Interviewer: The target is a plasmid replication protein RepL domain-containing protein from Pseudomonas: MNIENRRYIKLPTSDKALEALCKVALTKHSAHTLLIKLCTAADKTETGLHVVYTDKAEIMKWMDCTSENVRRCMNVLIEQKLIAVEHNKAHGMMWIEVKFLNL

The starting design is an 89-residue minibinder: GIHYLYVFIERLTGPPGPPSLDEHISVYKFVLFDYLLEGRPVSADMEVEHPNGIPYRVVFISDSEESADEVLEFKRRILRRIYDEARNQ

Computed backbone of the complex, before any changes:
Amino acid sequence: MNIENRRYIKLPTSDKALEALCKVALTKHSAHTLLIKLCTAADKTETGLHVVYTDKAEIMKWMDCTSENVRRCMNVLIEQKLIAVEHNKAHGMMWIEVKFLNL
Amino acid sequence: GIHYLYVFIERLTGPPGPPSLDEHISVYKFVLFDYLLEGRPVSADMEVEHPNGIPYRVVFISDSEESADEVLEFKRRILRRIYDEARNQ
């Protein structure tokens, strides 16, 4: 199979990562989808962290859902320690560390 | 180090071109819940007839010493355990 120029999903394979992904999937279907989209969007920094720099409007477009549903999905991932969010209020943006990719 | 499983899909019928990210996620979720959780056979290179009516080729590639087949069987065990624990609460 020629995999060049094909999209893929990249998922960590540790026991911890598999358990976390399964738990999210059973907790809230849309949070599971958001996690995979964040994994796809993340860029690896020089220090090995995986980060997404985005705003709520873009996530609403990714998920085709309301601002409230984005918040609920993000909270599931934060509570399960799969992402960490730092807000840049001066620009209305968020730095989202995708901790899940380093589990 | 940290190891990853890569999941690729290809439509076997229908319009040419790469599947969308939403299509990838939908097919992967179908394998997760309809095959892995339900105990149906899986392999690193398999054909899946999705509820949308399109047959897909799904390829899993592991970057670790464990083969993709081994990773998938381990994933089945963990998924089954977590599902059973949630249902029994």

How does it sit?

Designer: All structures and binding outcomes here are computed predictions, not measurements. The binder's first strand pairs with the target's strand around I9 and L11. Its first helix lies against target H32, T33, I36 and K37, and its second covers the target helix running from D15 to L26.

Interviewer: The first step combines L5P and K75R. Binder L5, in the first strand, shares a backbone hydrogen bond with target L11, and K75, in the second helix, rests on target L18. What's the predicted effect on binding?

Designer: Negative, and strongly so. The start remains the running best. The variant cannot be placed reliably on the target, so its contacts are unknown. Proline lacks a backbone amide hydrogen and plausibly disrupts the strand pairing, though K75R may contribute.

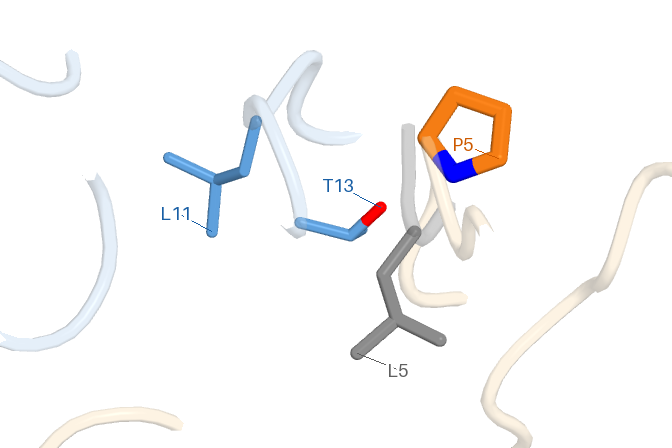
Binder L5P beside target L11 and T13, with the old side chain gray, the new one orange and target residues blue. These views use one predicted model apiece and draw its polar contacts as dashes; the text follows the consensus of the predictions, so the two can differ.

Interviewer: Binder V7, in the same strand, touches target I9 and hydrogen-bonds to its backbone. If we introduce V7I, should we expect improvement?

Designer: Yes, improvement is expected, and this becomes the running best. Isoleucine keeps those contacts and also reaches target L11. Its extra carbon probably fills hydrophobic space while preserving the branched shape that strands favor.

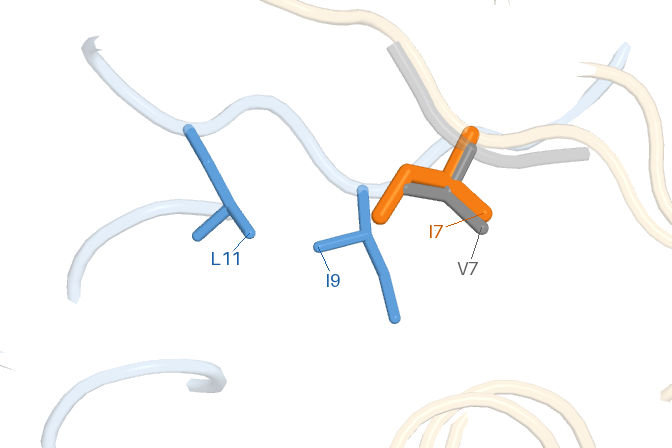
Binder V7I with target I9 and L11.

Interviewer: Binder L21, in the first helix, now lies against target R7 and K37. Would L21E make it bind any differently from the running best?

Designer: No, essentially no differently in the prediction, so leucine stays. Glutamate still touches target R7 and forms a salt bridge with K37. The cost of taking those charges partly out of water may cancel their attraction.

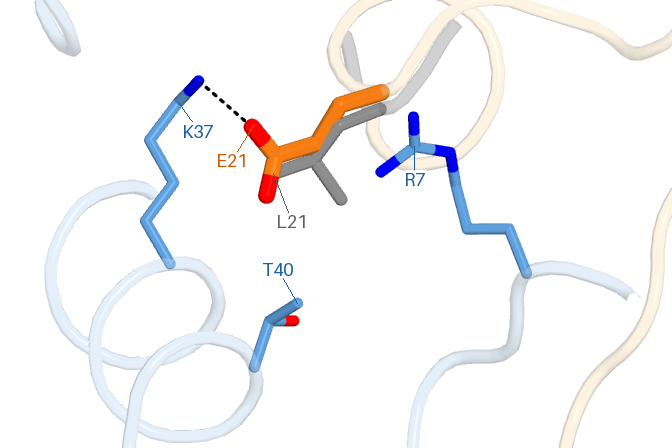
Binder L21E with target R7, K37 and T40.

Interviewer: Next come I25L and I78Y. Binder I25, in the first helix, sits against target I36 and K37, while I78, in the second, grazes target D15. What's the effect?

Designer: Negative, as modelled, and neither is kept. Leucine adds target I9 to its contacts and tyrosine settles against target D15, but the binder's strand loses packing with target M1, I3 and L11. The new shapes may shift the fit, and either substitution could be responsible.

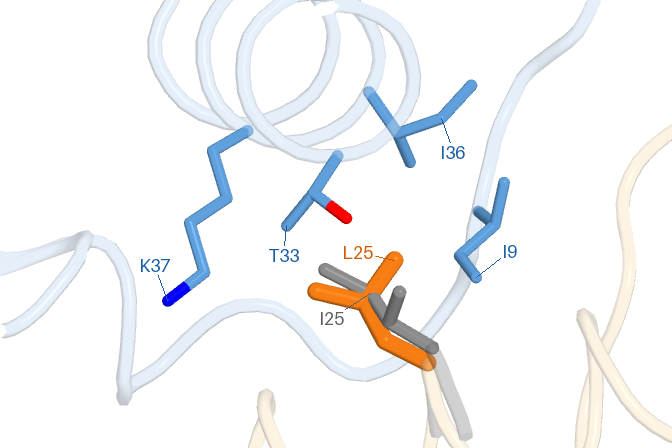
Binder I25L with target I9, T33, I36 and K37.

Interviewer: Binder H24, in the first helix, contacts target R7, Y8 and I9. A86, late in the second, only brushes target L26. Should H24R with A86L improve things?

Designer: Yes, a gain is predicted, and both join the running best. Arginine trades the histidine's packing for a hydrogen bond to the backbone of target R6. Leucine reaches target C22, K23 and L26, probably burying surface that alanine leaves open. Their contributions can't be separated.

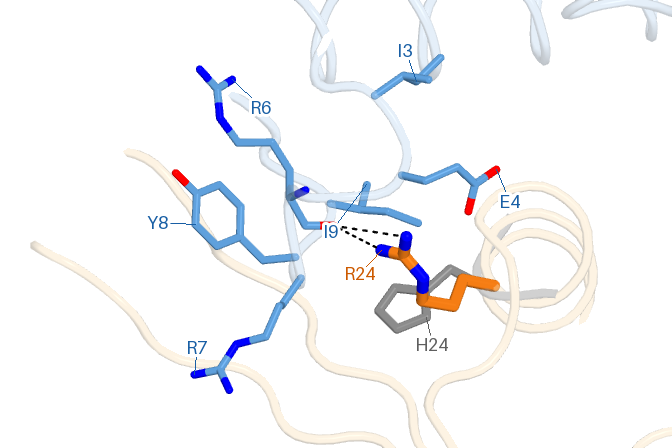
Binder H24R with target I3, E4, R6, R7, Y8 and I9.

Interviewer: Binder F8, in the first strand, leans on target R7 and Y8, and I25 still meets target I36 and K37. Would F8L with I25R bind any differently?

Designer: Yes, far more weakly by prediction, so both are dropped. Leucine keeps the same partners, whereas arginine turns to hydrogen-bond with target H29 and T33, and binder K29 loses its own bonds to them. A long, charged residue in a hydrophobic position is the likelier cause, though this step doesn't isolate it.

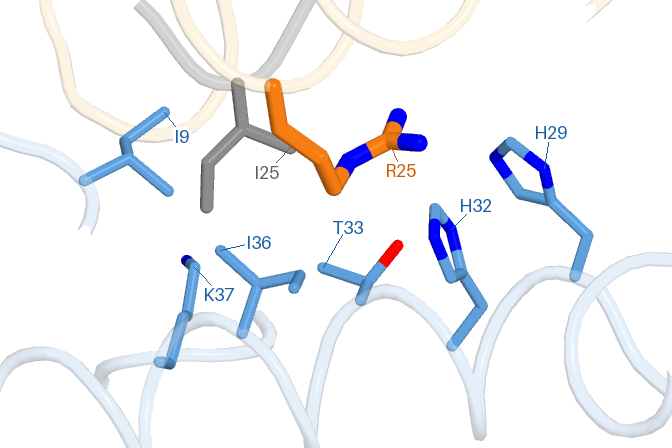
Binder I25R with target I9, H29, H32, T33, I36 and K37.

Interviewer: Now take F74R and K75M, in the second helix. Binder F74 currently has no lasting contact. K75 touches target T13 and L18, bonds to the T13 backbone and forms a salt bridge with target D15. The effect?

Designer: Positive, in the prediction, and both carry forward. Arginine takes over the polar bonds to target T13 and D15, methionine lies on target L18, and binder I78 gains contact with target E19 and C22. The pair seems to divide the lysine's work between a charged residue and a hydrophobic one.

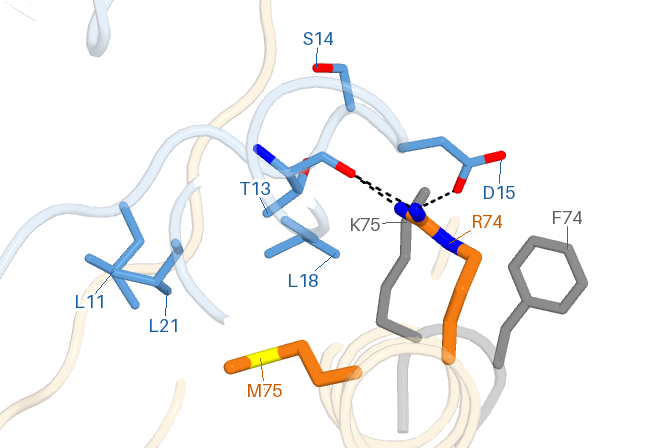
Binder K75M and F74R with target L11, T13, S14, D15, L18 and L21.

Interviewer: Binder Y6, in the first strand, rests on target Y8 and K10, and loop residue S20 skims target E4. Should we expect more from Y6V with S20Y?

Designer: No, expect no meaningful change, and the running best stands. Valine keeps target Y8 but loses K10. The new tyrosine meets target E4, which also forms a salt bridge with binder R24. These changes may offset each other, or each may matter little.

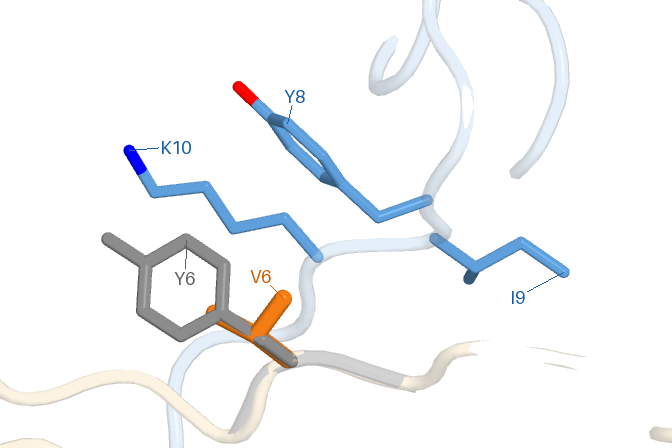
Binder Y6V with target Y8, I9 and K10.

Interviewer: This step pairs L5P with L32S. Binder L5 has its backbone bond to target L11, and L32, in the first helix, lightly touches target A25 and H32. Would binding differ?

Designer: Yes, it is predicted to be far weaker, and neither is kept. Proline touches target T13 but loses the bond to L11, and serine finds no stable partner. Broken strand pairing is again a plausible cause, although serine could also loosen the helix.

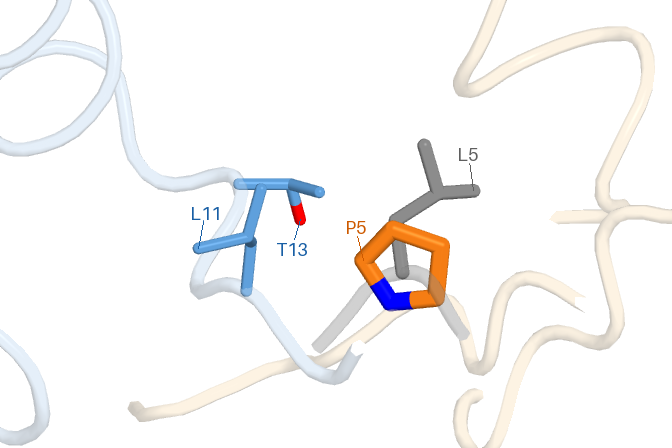
Binder L5P with target L11 and T13.

Interviewer: Binder H3, in the loop before the first strand, hydrogen-bonds through its backbone to target T13. What's the effect of H3N?

Designer: Neutral, as computed, so histidine stays. Asparagine makes the same bonds, presumably because they depend on the main chain.

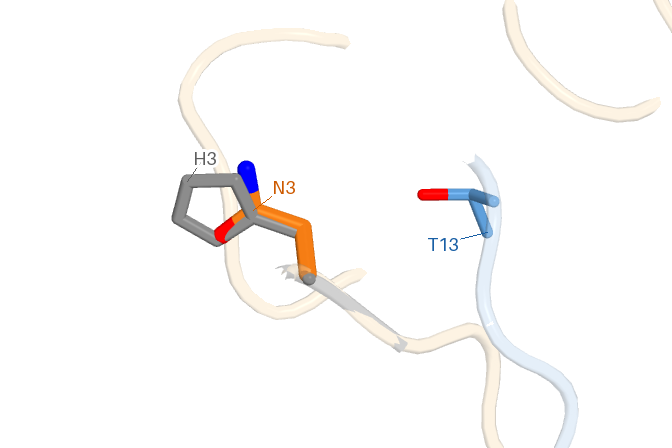
Binder H3N with target T13.

Interviewer: Binder R74 bonds to target T13 and D15, while I78 now spans target D15, L18, E19 and C22. Should R74M with I78S improve the binder?

Designer: No, expect about the same binding, and neither is adopted. Methionine gives up the polar bonds for contact with target L18, serine only grazes the target helix, and binder I82 picks up target C22. The new packing may compensate. Neither R74 nor I78 looks indispensable.

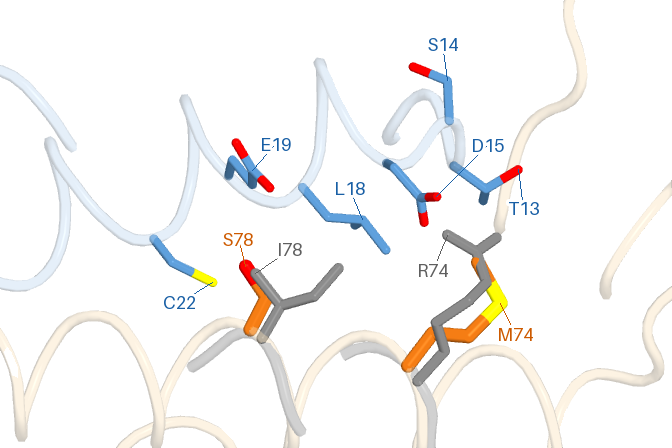
Binder I78S and R74M with target T13, S14, D15, L18, E19 and C22.

Interviewer: Back to binder H3 and its backbone bonds with target T13. Would H3K bind any differently?

Designer: No, predicted binding is essentially unchanged, and so is the running best. Lysine preserves the bonds, which again suggests that this side chain matters little.

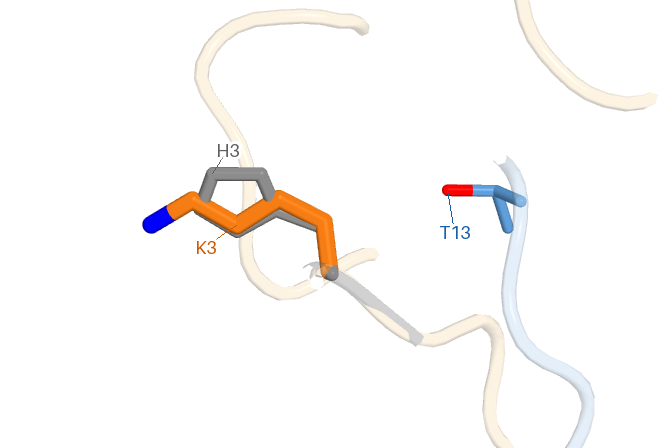
Binder H3K with target T13.

Interviewer: Consider L5R with I78G. Binder L5 pairs with the backbone of target L11, and I78 lies across target D15, L18, E19 and C22. What's the effect?

Designer: Negative, with a large predicted loss, so both are discarded. Arginine keeps the backbone bond and touches target L11 and T13, while glycine makes no lasting contact. Binder I7 loses its packing with target L11, and binder Y28 with target I9. Arginine may disturb that hydrophobic cluster, and glycine may destabilize the helix more than serine does. Every variant replacing L5 fares much worse, but always alongside another substitution.

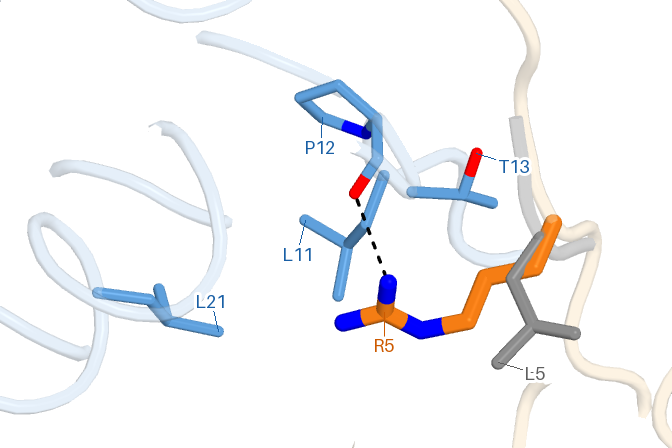
Binder L5R with target L11, P12, T13 and L21.

Interviewer: In the first helix, binder D22 forms a salt bridge with target K37, and K29 touches target H32 and hydrogen-bonds to T33. Should we expect a gain from D22S with K29I?

Designer: No, expect little difference, and neither carries forward. Serine hydrogen-bonds to target K37. Isoleucine keeps target H32 but loses the bond to T33, which binder I25 now touches. The replacement contacts seem to be enough.

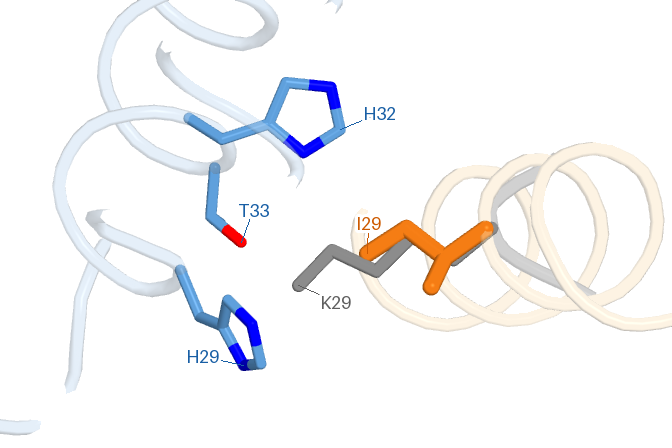
Binder K29I with target H29, H32 and T33.

Interviewer: In the second helix, binder R81 pairs its charge with target E19, and Y83 rests on target L26. Would R81E with Y83R change binding?

Designer: No, not appreciably in the prediction, so the running best holds. Glutamate loses the salt bridge and arginine scarcely reaches target L26. These contacts may be too peripheral to contribute much.

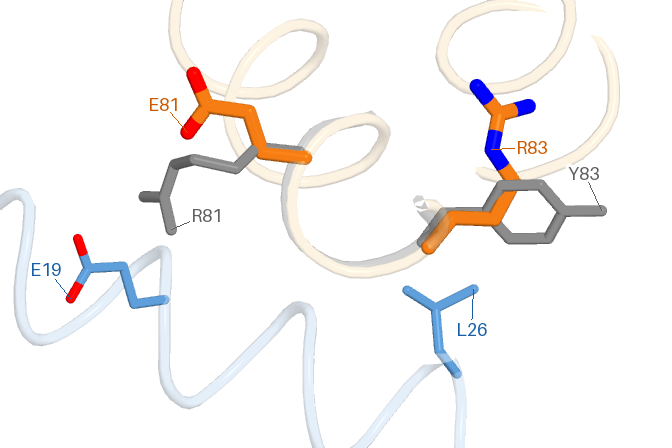
Binder Y83R and R81E with target E19 and L26.

Interviewer: What about I9L with R81Q? The binder's own I9, in the first strand, has no regular target partner, and R81 has that bridge to target E19. In a word?

Designer: Neutral, by prediction, and neither is retained. Leucine just brushes the target's I9, and glutamine makes no stable contact. Once more, the salt bridge appears dispensable.

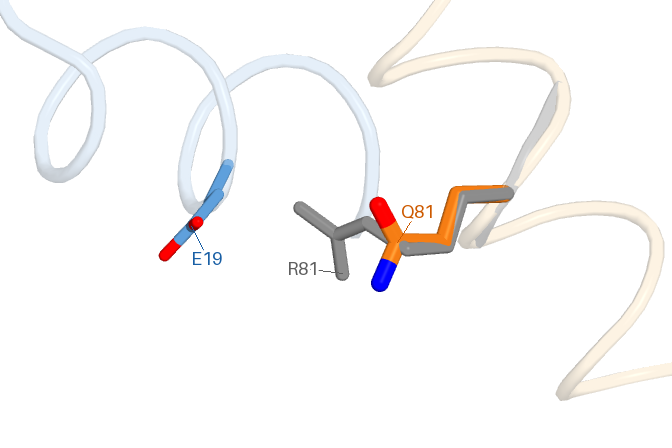
Binder R81Q with target E19.

Interviewer: Binder H3 bonds to target T13, and F8 lies against target Y8. If we introduce H3N with F8A, should the binder improve?

Designer: No, expect no real change, and the running best stays. Asparagine retains the backbone bonds, and even alanine touches target Y8. The ring seems unnecessary, which strengthens the suspicion that I25R drives the loss when paired with F8L.

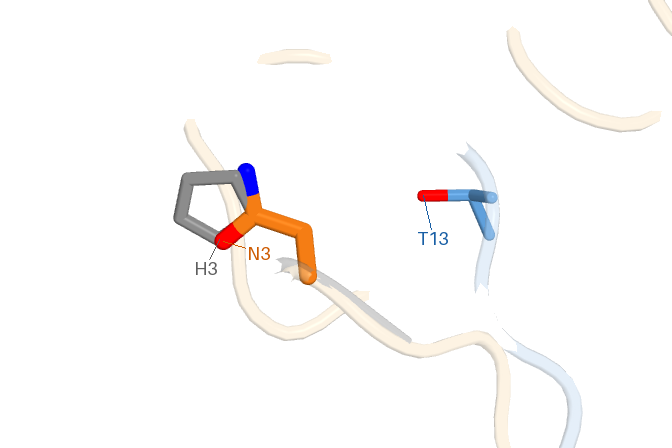
Binder H3N with target T13.

Interviewer: Which design is best overall?

Designer: The one carrying V7I, H24R, F74R, K75M and A86L. It is predicted to bind far better than the start, with a confidently modelled interface. Its sequence is: GIHYLYIFIERLTGPPGPPSLDERISVYKFVLFDYLLEGRPVSADMEVEHPNGIPYRVVFISDSEESADEVLERMRRILRRIYDELRNQ

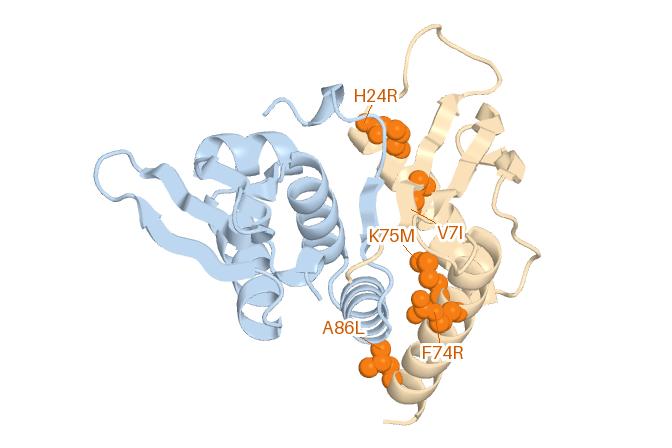
The whole final complex, with the target pale blue, the binder pale orange and side chains that differ from the start as orange spheres.

Interviewer: What does this target want from a binder?

Designer: The predictions favor an intact strand pairing with target I9 and L11, with leucine at binder position 5 and isoleucine at 7, the only gain traced to a single substitution. In the first helix, they favor hydrophobic I25 against target I36 and K37. Nearby, binder Y28 contacts both the target's strand and its helix, though no step tests it.

They also favor two pairs. One is arginine at binder position 24, reaching the backbone of target R6 and R7, together with leucine at 86 on target L26. The other is arginine at binder position 74, near target T13 and D15, together with methionine at 75 on target L18, although methionine at 74 with serine at 78 does about as well.

Binder positions 3, 8 and 81 look tolerant, and adding or removing salt bridges to target K37 or E19 changes predicted binding little. The substitutions to avoid, each judged from paired changes, are proline or arginine at binder position 5, arginine at 25 and possibly glycine at 78. The combination of I25L and I78Y is also disfavored, though less severely.